Q: The target is the DUF2249 domain-containing protein from a Gammaproteobacteria bacterium.

Target sequence: MNKRHLDVRGLEAPEPLEKILGELDSLKTDQQLEVTHWREPLLLYPVLEKKGWQHSTEYDEKTRVYLIRIWKGSL

Starting nanobody, numbered sequentially along its chain: EVQLVESGGGLVQPGRSLTLSCAASGFTVSDWYMGWYRQAPGKQRELVAAILGDAIEYADSVKGRFTISRDNAKNSIYLQMNSLRPEDTALYYCAAGDILRNYRTYWGQGTQVTVSS

Modelled complex:
Amino acid sequence: MNKRHLDVRGLEAPEPLEKILGELDSLKTDQQLEVTHWREPLLLYPVLEKKGWQHSTEYDEKTRVYLIRIWKGSL
Amino acid sequence: EVQLVESGGGLVQPGRSLTLSCAASGFTVSDWYMGWYRQAPGKQRELVAAILGDAIEYADSVKGRFTISRDNAKNSIYLQMNSLRPEDTALYYCAAGDILRNYRTYWGQGTQVTVSS
């Protein structure tokens, strides 16, 4: 499974949302997008659901960052 | 043509409240990313609050004091600002974007909020 990485820390809204969605436009069905963000991207989730993307979010307490994983399909 | 018109700014004492309004035209607010931003003198513009569908985000500095809301019938968004502090002094902008179809953001001209004794 190929992974793409996108770091949106330091970007002011709505730029993180725009960059994530832009990356997803070219993401292939066998790829996963991993996003590093300073904040939980609450506005992203309804967009992902409407476009049929799967997602999971975890918070790393050590680095104080959110890691959002986005992929197509059931895996 | 997309237009955003902010109103409701003014000079208020600390601890008081204000409501900002943003009237939108050229699109339907319920379908778009909408947000309030502010820029204080000498600082970069920062997010205050944003709404997209049923999801809402706030800057940490305003959580519990400010509330964003949307009125679809008036095609408008609002920012209720309670417990205002001198550090809330800024030019407040309404912003909008059709995040689902393109990545362009539209901005109003801003409304000034000044919190001072």

A: Nothing here is measured in a lab, as the structures and the outcomes are all computed predictions.

Q: What does the binder replacement p.Ala55Tyr do?

A: Predicted binding is reduced. Ala55, in CDR2, rests against target Leu43 and Pro46, whereas the mutant cannot be placed reliably. An aromatic ring may be too large here.

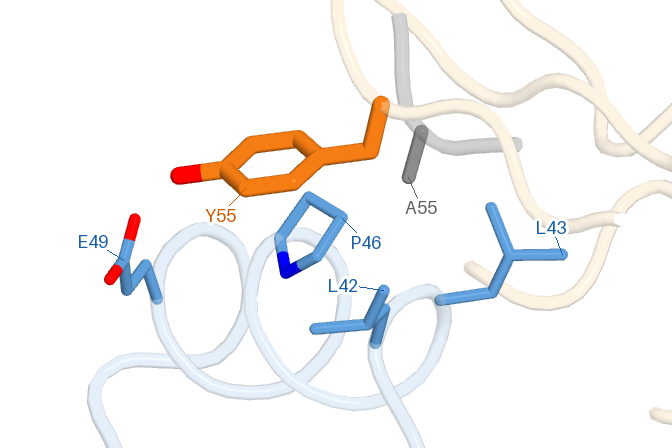
Close-up of p.Ala55Tyr, with the old side chain gray, the new one orange and target residues, including Leu43 and Pro46, blue. Throughout, dashed lines are the polar contacts of just the one model drawn; only those that persist from model to model count as bonds in the text.

Q: And p.Ala50Gln, also in CDR2?

A: Predicted binding is unchanged, so the starting design remains the baseline. Alanine only grazes target Leu43, and glutamine's fuller contact with it brings no evident benefit.

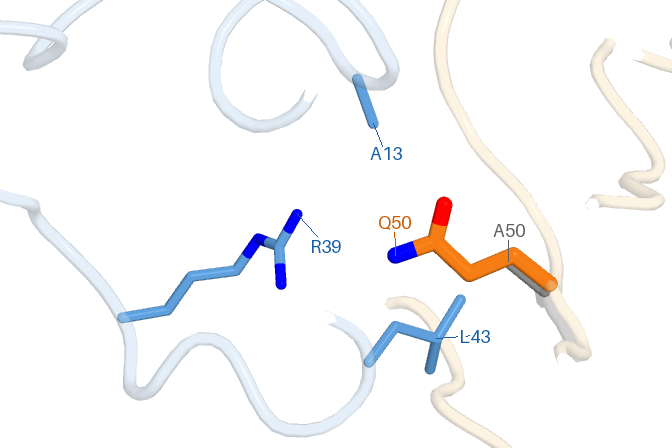
p.Ala50Gln with target Ala13, Arg39 and Leu43.

Q: What about p.Gly53Ala + p.Tyr103Phe?

A: This mutant ranks higher and becomes the baseline. In CDR2, Ala53 meets target Pro46, where glycine has no lasting contact. In CDR3, Tyr103 lies against target Glu18, Leu21 and Gly22 and hydrogen-bonds to Asp25, while Phe103 lies against Pro14 and Glu18. Binder Leu100 also leaves target Val47. Neither replacement can be credited alone.

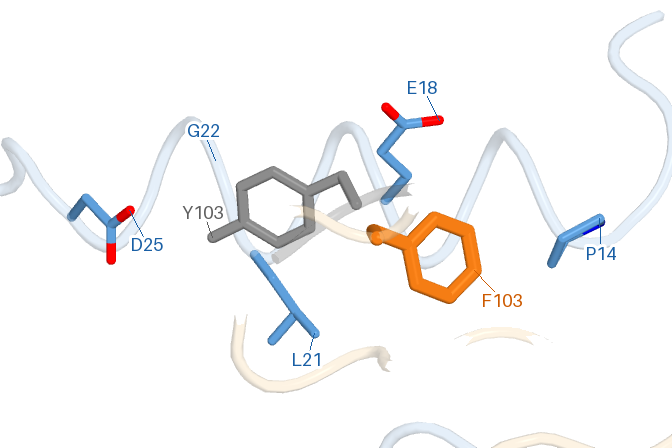
p.Tyr103Phe with target Pro14, Glu18, Leu21 and Asp25.

Q: How does p.Leu52Asp fare?

A: Predicted affinity falls sharply. Leu52 of CDR2 sits against target Leu43 and Val47, and aspartate leaves no dependable model of the complex. A charge is probably costly against these nonpolar side chains.

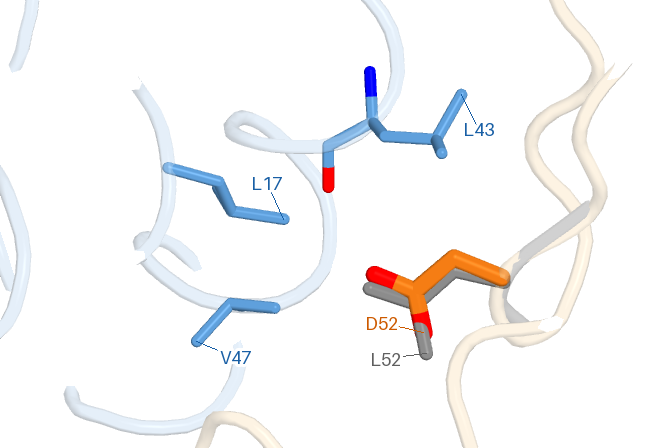
p.Leu52Asp overlaid on the baseline pose, with target Leu43 and Val47.

Q: What happens with p.Ile51Phe + p.Ile99Met?

A: The pair ranks lower. Ile51 in CDR2 only brushes target Leu43, as Ile99 in CDR3 does target Leu21. The mutant's placement is uncertain, and these faint contacts do not explain the result.

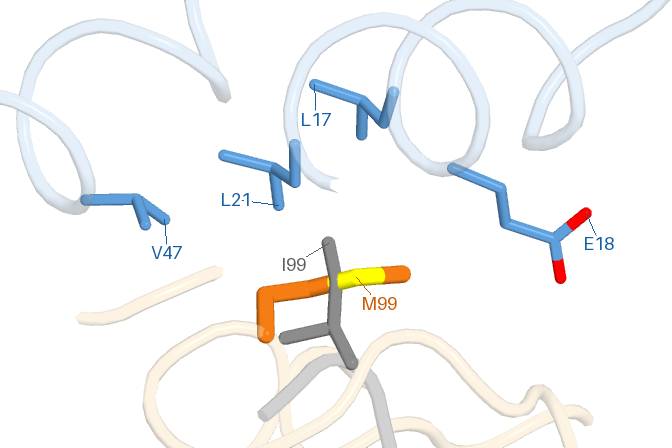
p.Ile99Met with target Leu17, Leu21 and Val47.

Q: And p.Ala55Phe?

A: It is computed to be unfavorable. Alanine's fit against target Leu43 and Pro46 gives way to an uncertain arrangement. Since tyrosine behaves similarly, the ring's bulk is a likelier cause than tyrosine's hydroxyl.

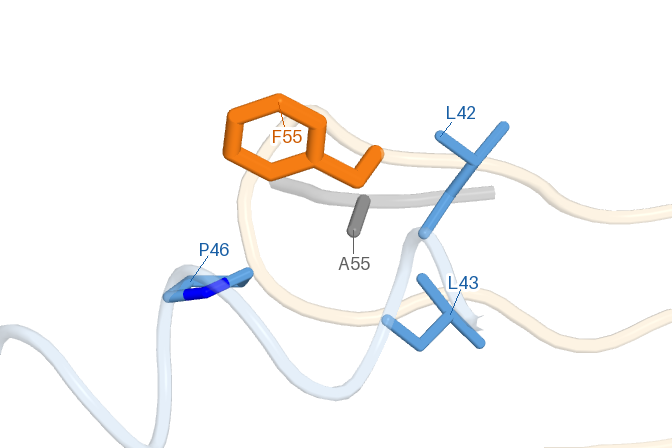
p.Ala55Phe with target Leu42, Leu43 and Pro46.

Q: What comes of p.Ala50Val + p.Glu57Tyr, both in CDR2?

A: They are predicted to destabilize the complex greatly. In the baseline, binder Ala50 skims target Leu43, while binder Glu57 leans on it and forms a salt bridge with target Arg39. The mutant has no trustworthy pose. Tyrosine cannot keep that charge pairing, but the added bulk at either position could also be responsible.

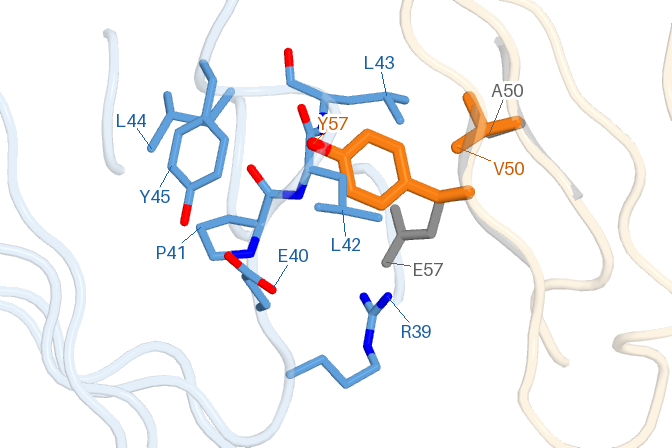
p.Ala50Val + p.Glu57Tyr overlaid on the baseline pose, with target Arg39 and Leu43.

Q: How about p.Ala55Asn + p.Leu100Tyr?

A: Predicted binding is greatly reduced, with no reliable structure to inspect. A polar amide may suit target Leu43 and Pro46 less well than alanine does. However, Leu100 of CDR3, which lightly touches target Lys51, changes too, so the blame cannot be divided.

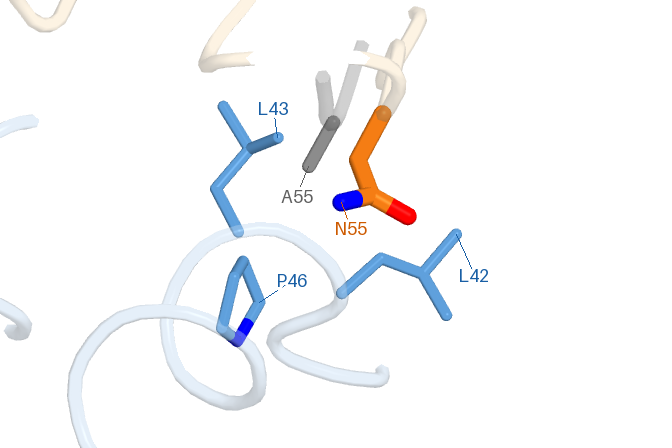
p.Ala55Asn with target Leu42, Leu43 and Pro46.

Q: What does p.Gly97Leu do in CDR3?

A: Predicted affinity rises, and this becomes the baseline. Glycine has no consistent partner, but leucine reaches target Leu17 and Glu18, plausibly filling empty space beside that helix. Binder Ile99 gains a backbone hydrogen bond to target Lys51, and binder Phe103 moves from target Pro14 and Glu18 to Leu21 and Gly22. Binder Ala55 loses touch with target Pro46.

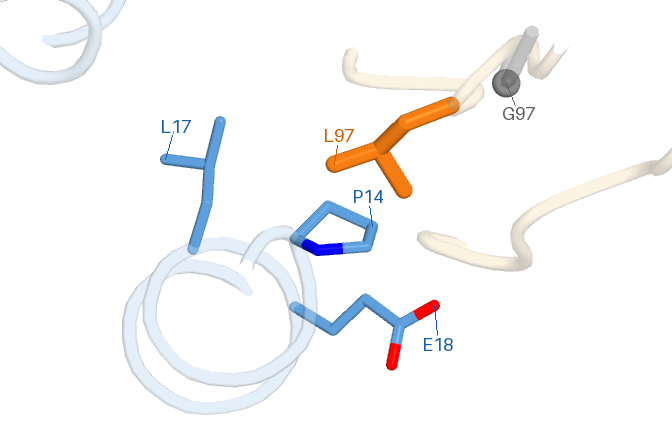
p.Gly97Leu with target Pro14, Leu17 and Glu18.

Q: And p.Ile99Val, in the same loop?

A: Predicted binding is improved, and valine is carried forward. Both side chains nestle against target Leu21 and Val47, but the backbone hydrogen bond to target Lys51 passes from binder residue 99 to Leu100. The shorter side chain may let the loop settle more comfortably.

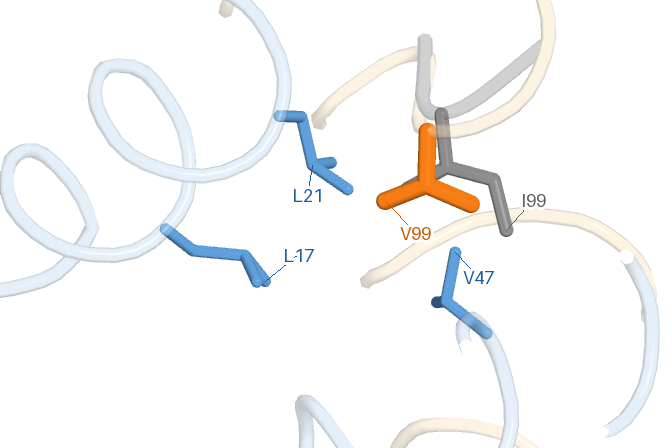
p.Ile99Val with target Leu17, Leu21 and Val47.

Q: What about p.Leu97Gln + p.Phe103Tyr?

A: This mutant ranks far lower. In the baseline, Leu97 covers target Leu17 and Glu18, and Phe103 covers target Leu21, Gly22 and Asp25. The new contacts cannot be assigned with confidence. Both replacements add polarity, which may disturb the packing, though their effects are not separated.

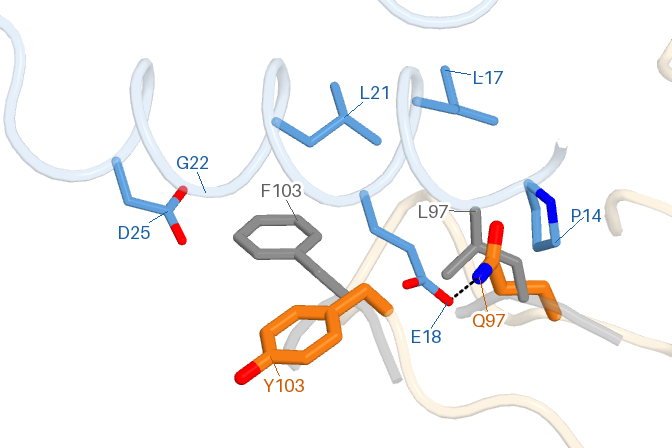
p.Leu97Gln + p.Phe103Tyr with target Leu17, Glu18, Leu21 and Asp25.

Q: How does p.Ile51Leu compare?

A: It ranks about level, and the baseline stays. Either isomer makes only glancing contact with target Leu43, so little changes at the interface.

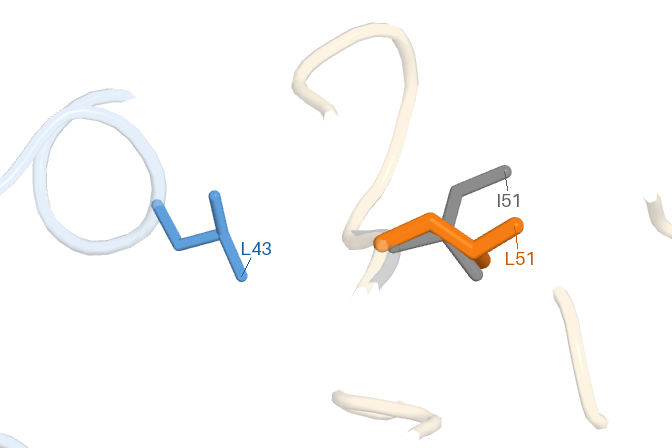
p.Ile51Leu with target Leu43.

Q: And p.Ile56Trp, in CDR2?

A: Predicted binding is unchanged, so isoleucine stays. Both residues hardly reach target Leu43, suggesting that the extra bulk lies mostly outside the interface. Binder Ala55 loses its contact with that leucine at no apparent cost.

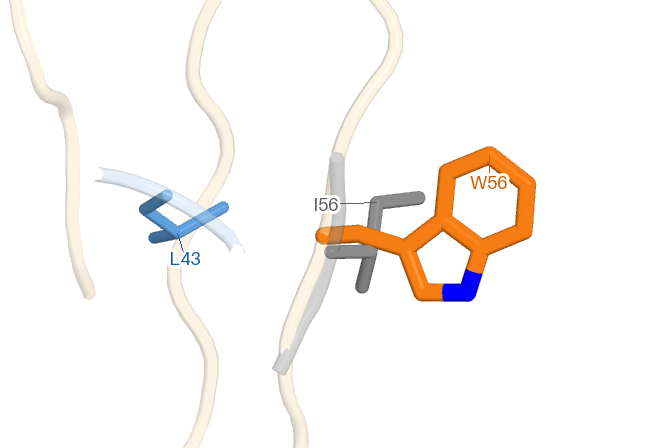
p.Ile56Trp with target Leu43.

Q: What is the effect of p.Leu52Trp?

A: It is predicted to destabilize the complex. Leucine contacts target Leu43 and Val47, whereas tryptophan contacts Pro46, Val47 and Lys50. Binder Tyr33 loses target Pro14, and binder Tyr37 and Leu47 lose, respectively, their hydrogen bond and packing with target Ala13. Framework residues Gln44 and Arg45 gain contacts around target Gly10 and Glu12. The large ring seems to shift the whole nanobody.

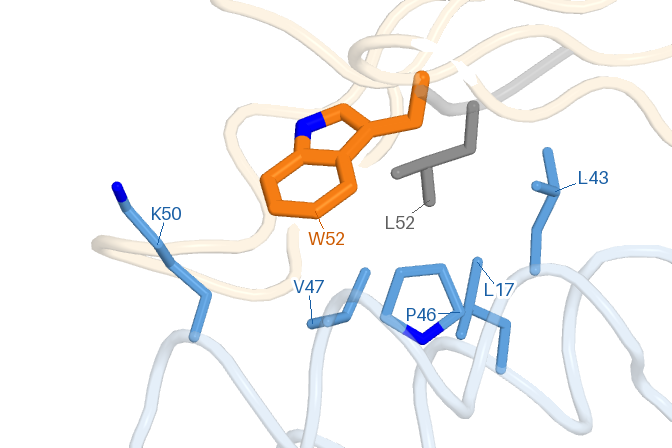
p.Leu52Trp with target Leu43, Pro46, Val47 and Lys50.

Q: What about p.Glu57Thr?

A: Predicted affinity holds steady, and glutamate is retained. In this baseline it only skirts target Arg39 and Leu43. Threonine sits more firmly on Leu43, while binder Trp107 loses target Pro14. The negative charge thus appears dispensable here.

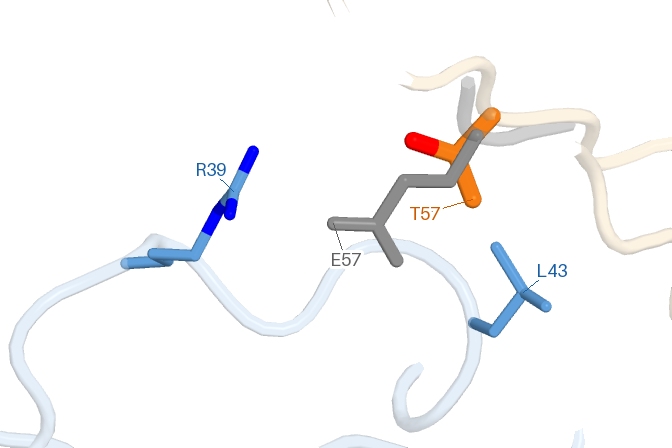
p.Glu57Thr with target Arg39 and Leu43.

Q: And p.Phe103Lys?

A: Predicted affinity falls. Phenylalanine spans target Leu21, Gly22 and Asp25, but lysine finds no stable partner despite the acidic residues on that helix. Binder Thr105 and Trp107 also lose target Pro14. A flat ring probably covers the surface around a glycine better than a flexible, charged chain does.

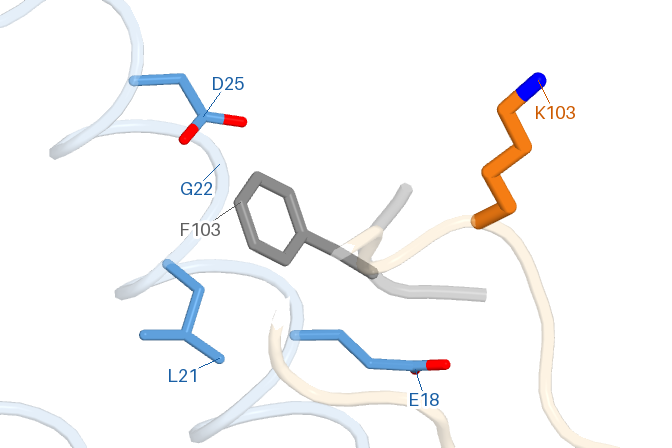
p.Phe103Lys with target Glu18, Leu21, Gly22 and Asp25.

Q: How does p.Ile51Met fare?

A: It is computed to be neutral and is not kept. Methionine, like isoleucine, scarcely meets target Leu43. Binder Leu47 loses contact with target Ala13 without an evident penalty.

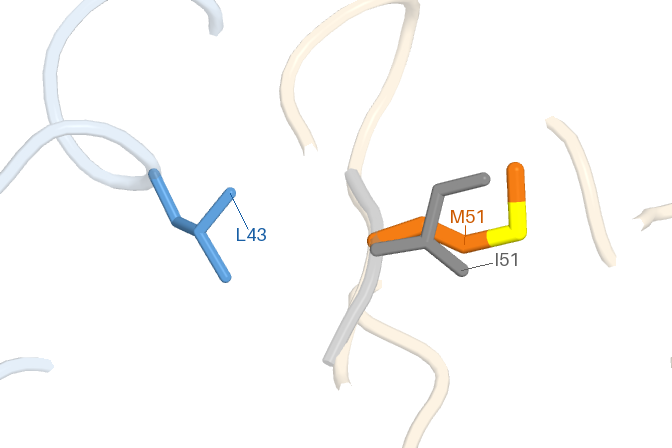
p.Ile51Met with target Leu43.

Q: What happens with p.Leu52Val + p.Ala55Val?

A: The pair is predicted to stabilize the complex and becomes the baseline. Binder residue 52 keeps target Leu43 and trades Val47 for Pro46. Residue 55 extends its reach from target Leu43 alone to Leu42 and Pro46 as well, and binder Glu57 settles onto target Leu43. Shrinking one side chain while enlarging the other may fit this helix better, but neither replacement is tested alone.

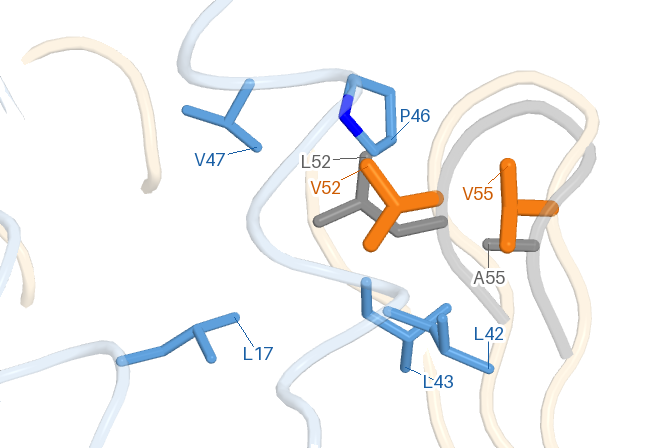
p.Leu52Val + p.Ala55Val with target Leu42, Leu43, Pro46 and Val47.

Q: And p.Ala53Trp + p.Val55Ile?

A: This is computed to be strongly unfavorable. Where Ala53 meets only target Pro46, tryptophan adds Val47 and Lys50. Ile55 keeps target Leu43 and Pro46 but loses Leu42. Binder Val52 also leaves target Pro46, and binder Tyr37 loses its hydrogen bond to the backbone of target Ala13. The combined bulk may pry other contacts apart.

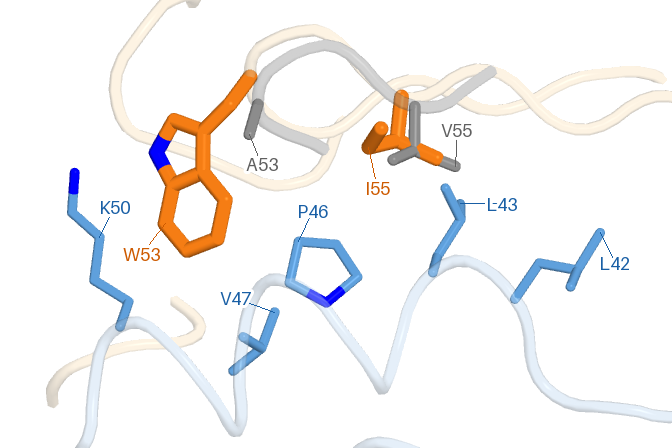
p.Ala53Trp + p.Val55Ile with target Leu42, Pro46, Val47 and Lys50.

Q: Which design ranks highest overall?

A: The one carrying p.Leu52Val + p.Gly53Ala + p.Ala55Val + p.Gly97Leu + p.Ile99Val + p.Tyr103Phe. It ranks far higher than the start, and its interface is predicted with confidence.

Its sequence: EVQLVESGGGLVQPGRSLTLSCAASGFTVSDWYMGWYRQAPGKQRELVAAIVADVIEYADSVKGRFTISRDNAKNSIYLQMNSLRPEDTALYYCAALDVLRNFRTYWGQGTQVTVSS

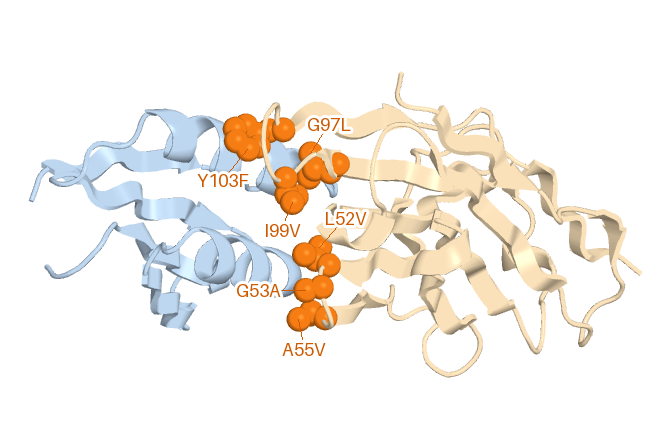
The whole complex, with the target pale blue, the binder pale orange and side chains that differ from the start as orange spheres.

Q: What does this target want from a binder?

A: The predictions favor closely fitted nonpolar side chains on two helical patches. On target Leu42, Leu43 and Pro46, they favor compact CDR2 residues: Val52, Ala53 and Val55. In CDR3, they favor Leu97 against target Leu17 and Glu18, Val99 against target Leu21 and Val47, and the ring of Phe103 over target Leu21, Gly22 and Asp25.

Around these patches, binder Tyr33, Tyr37, Leu47, Thr105 and Trp107 hold the target loop at Ala13 and Pro14. Modelled hydrogen bonds link binder Tyr37, Leu100 and Thr105 to target Ala13, Lys51 and Glu18, respectively. Binder Glu57 pairs with target Arg39, although threonine does about as well in an earlier baseline. Single replacements at binder positions 50, 51 and 56 make little difference.

The predictions argue against aspartate or tryptophan at binder position 52, aromatic rings at 55 and lysine at 103. With evidence only from paired replacements, they also suggest caution over polar residues at 55 and 97 and a bulky one at 53.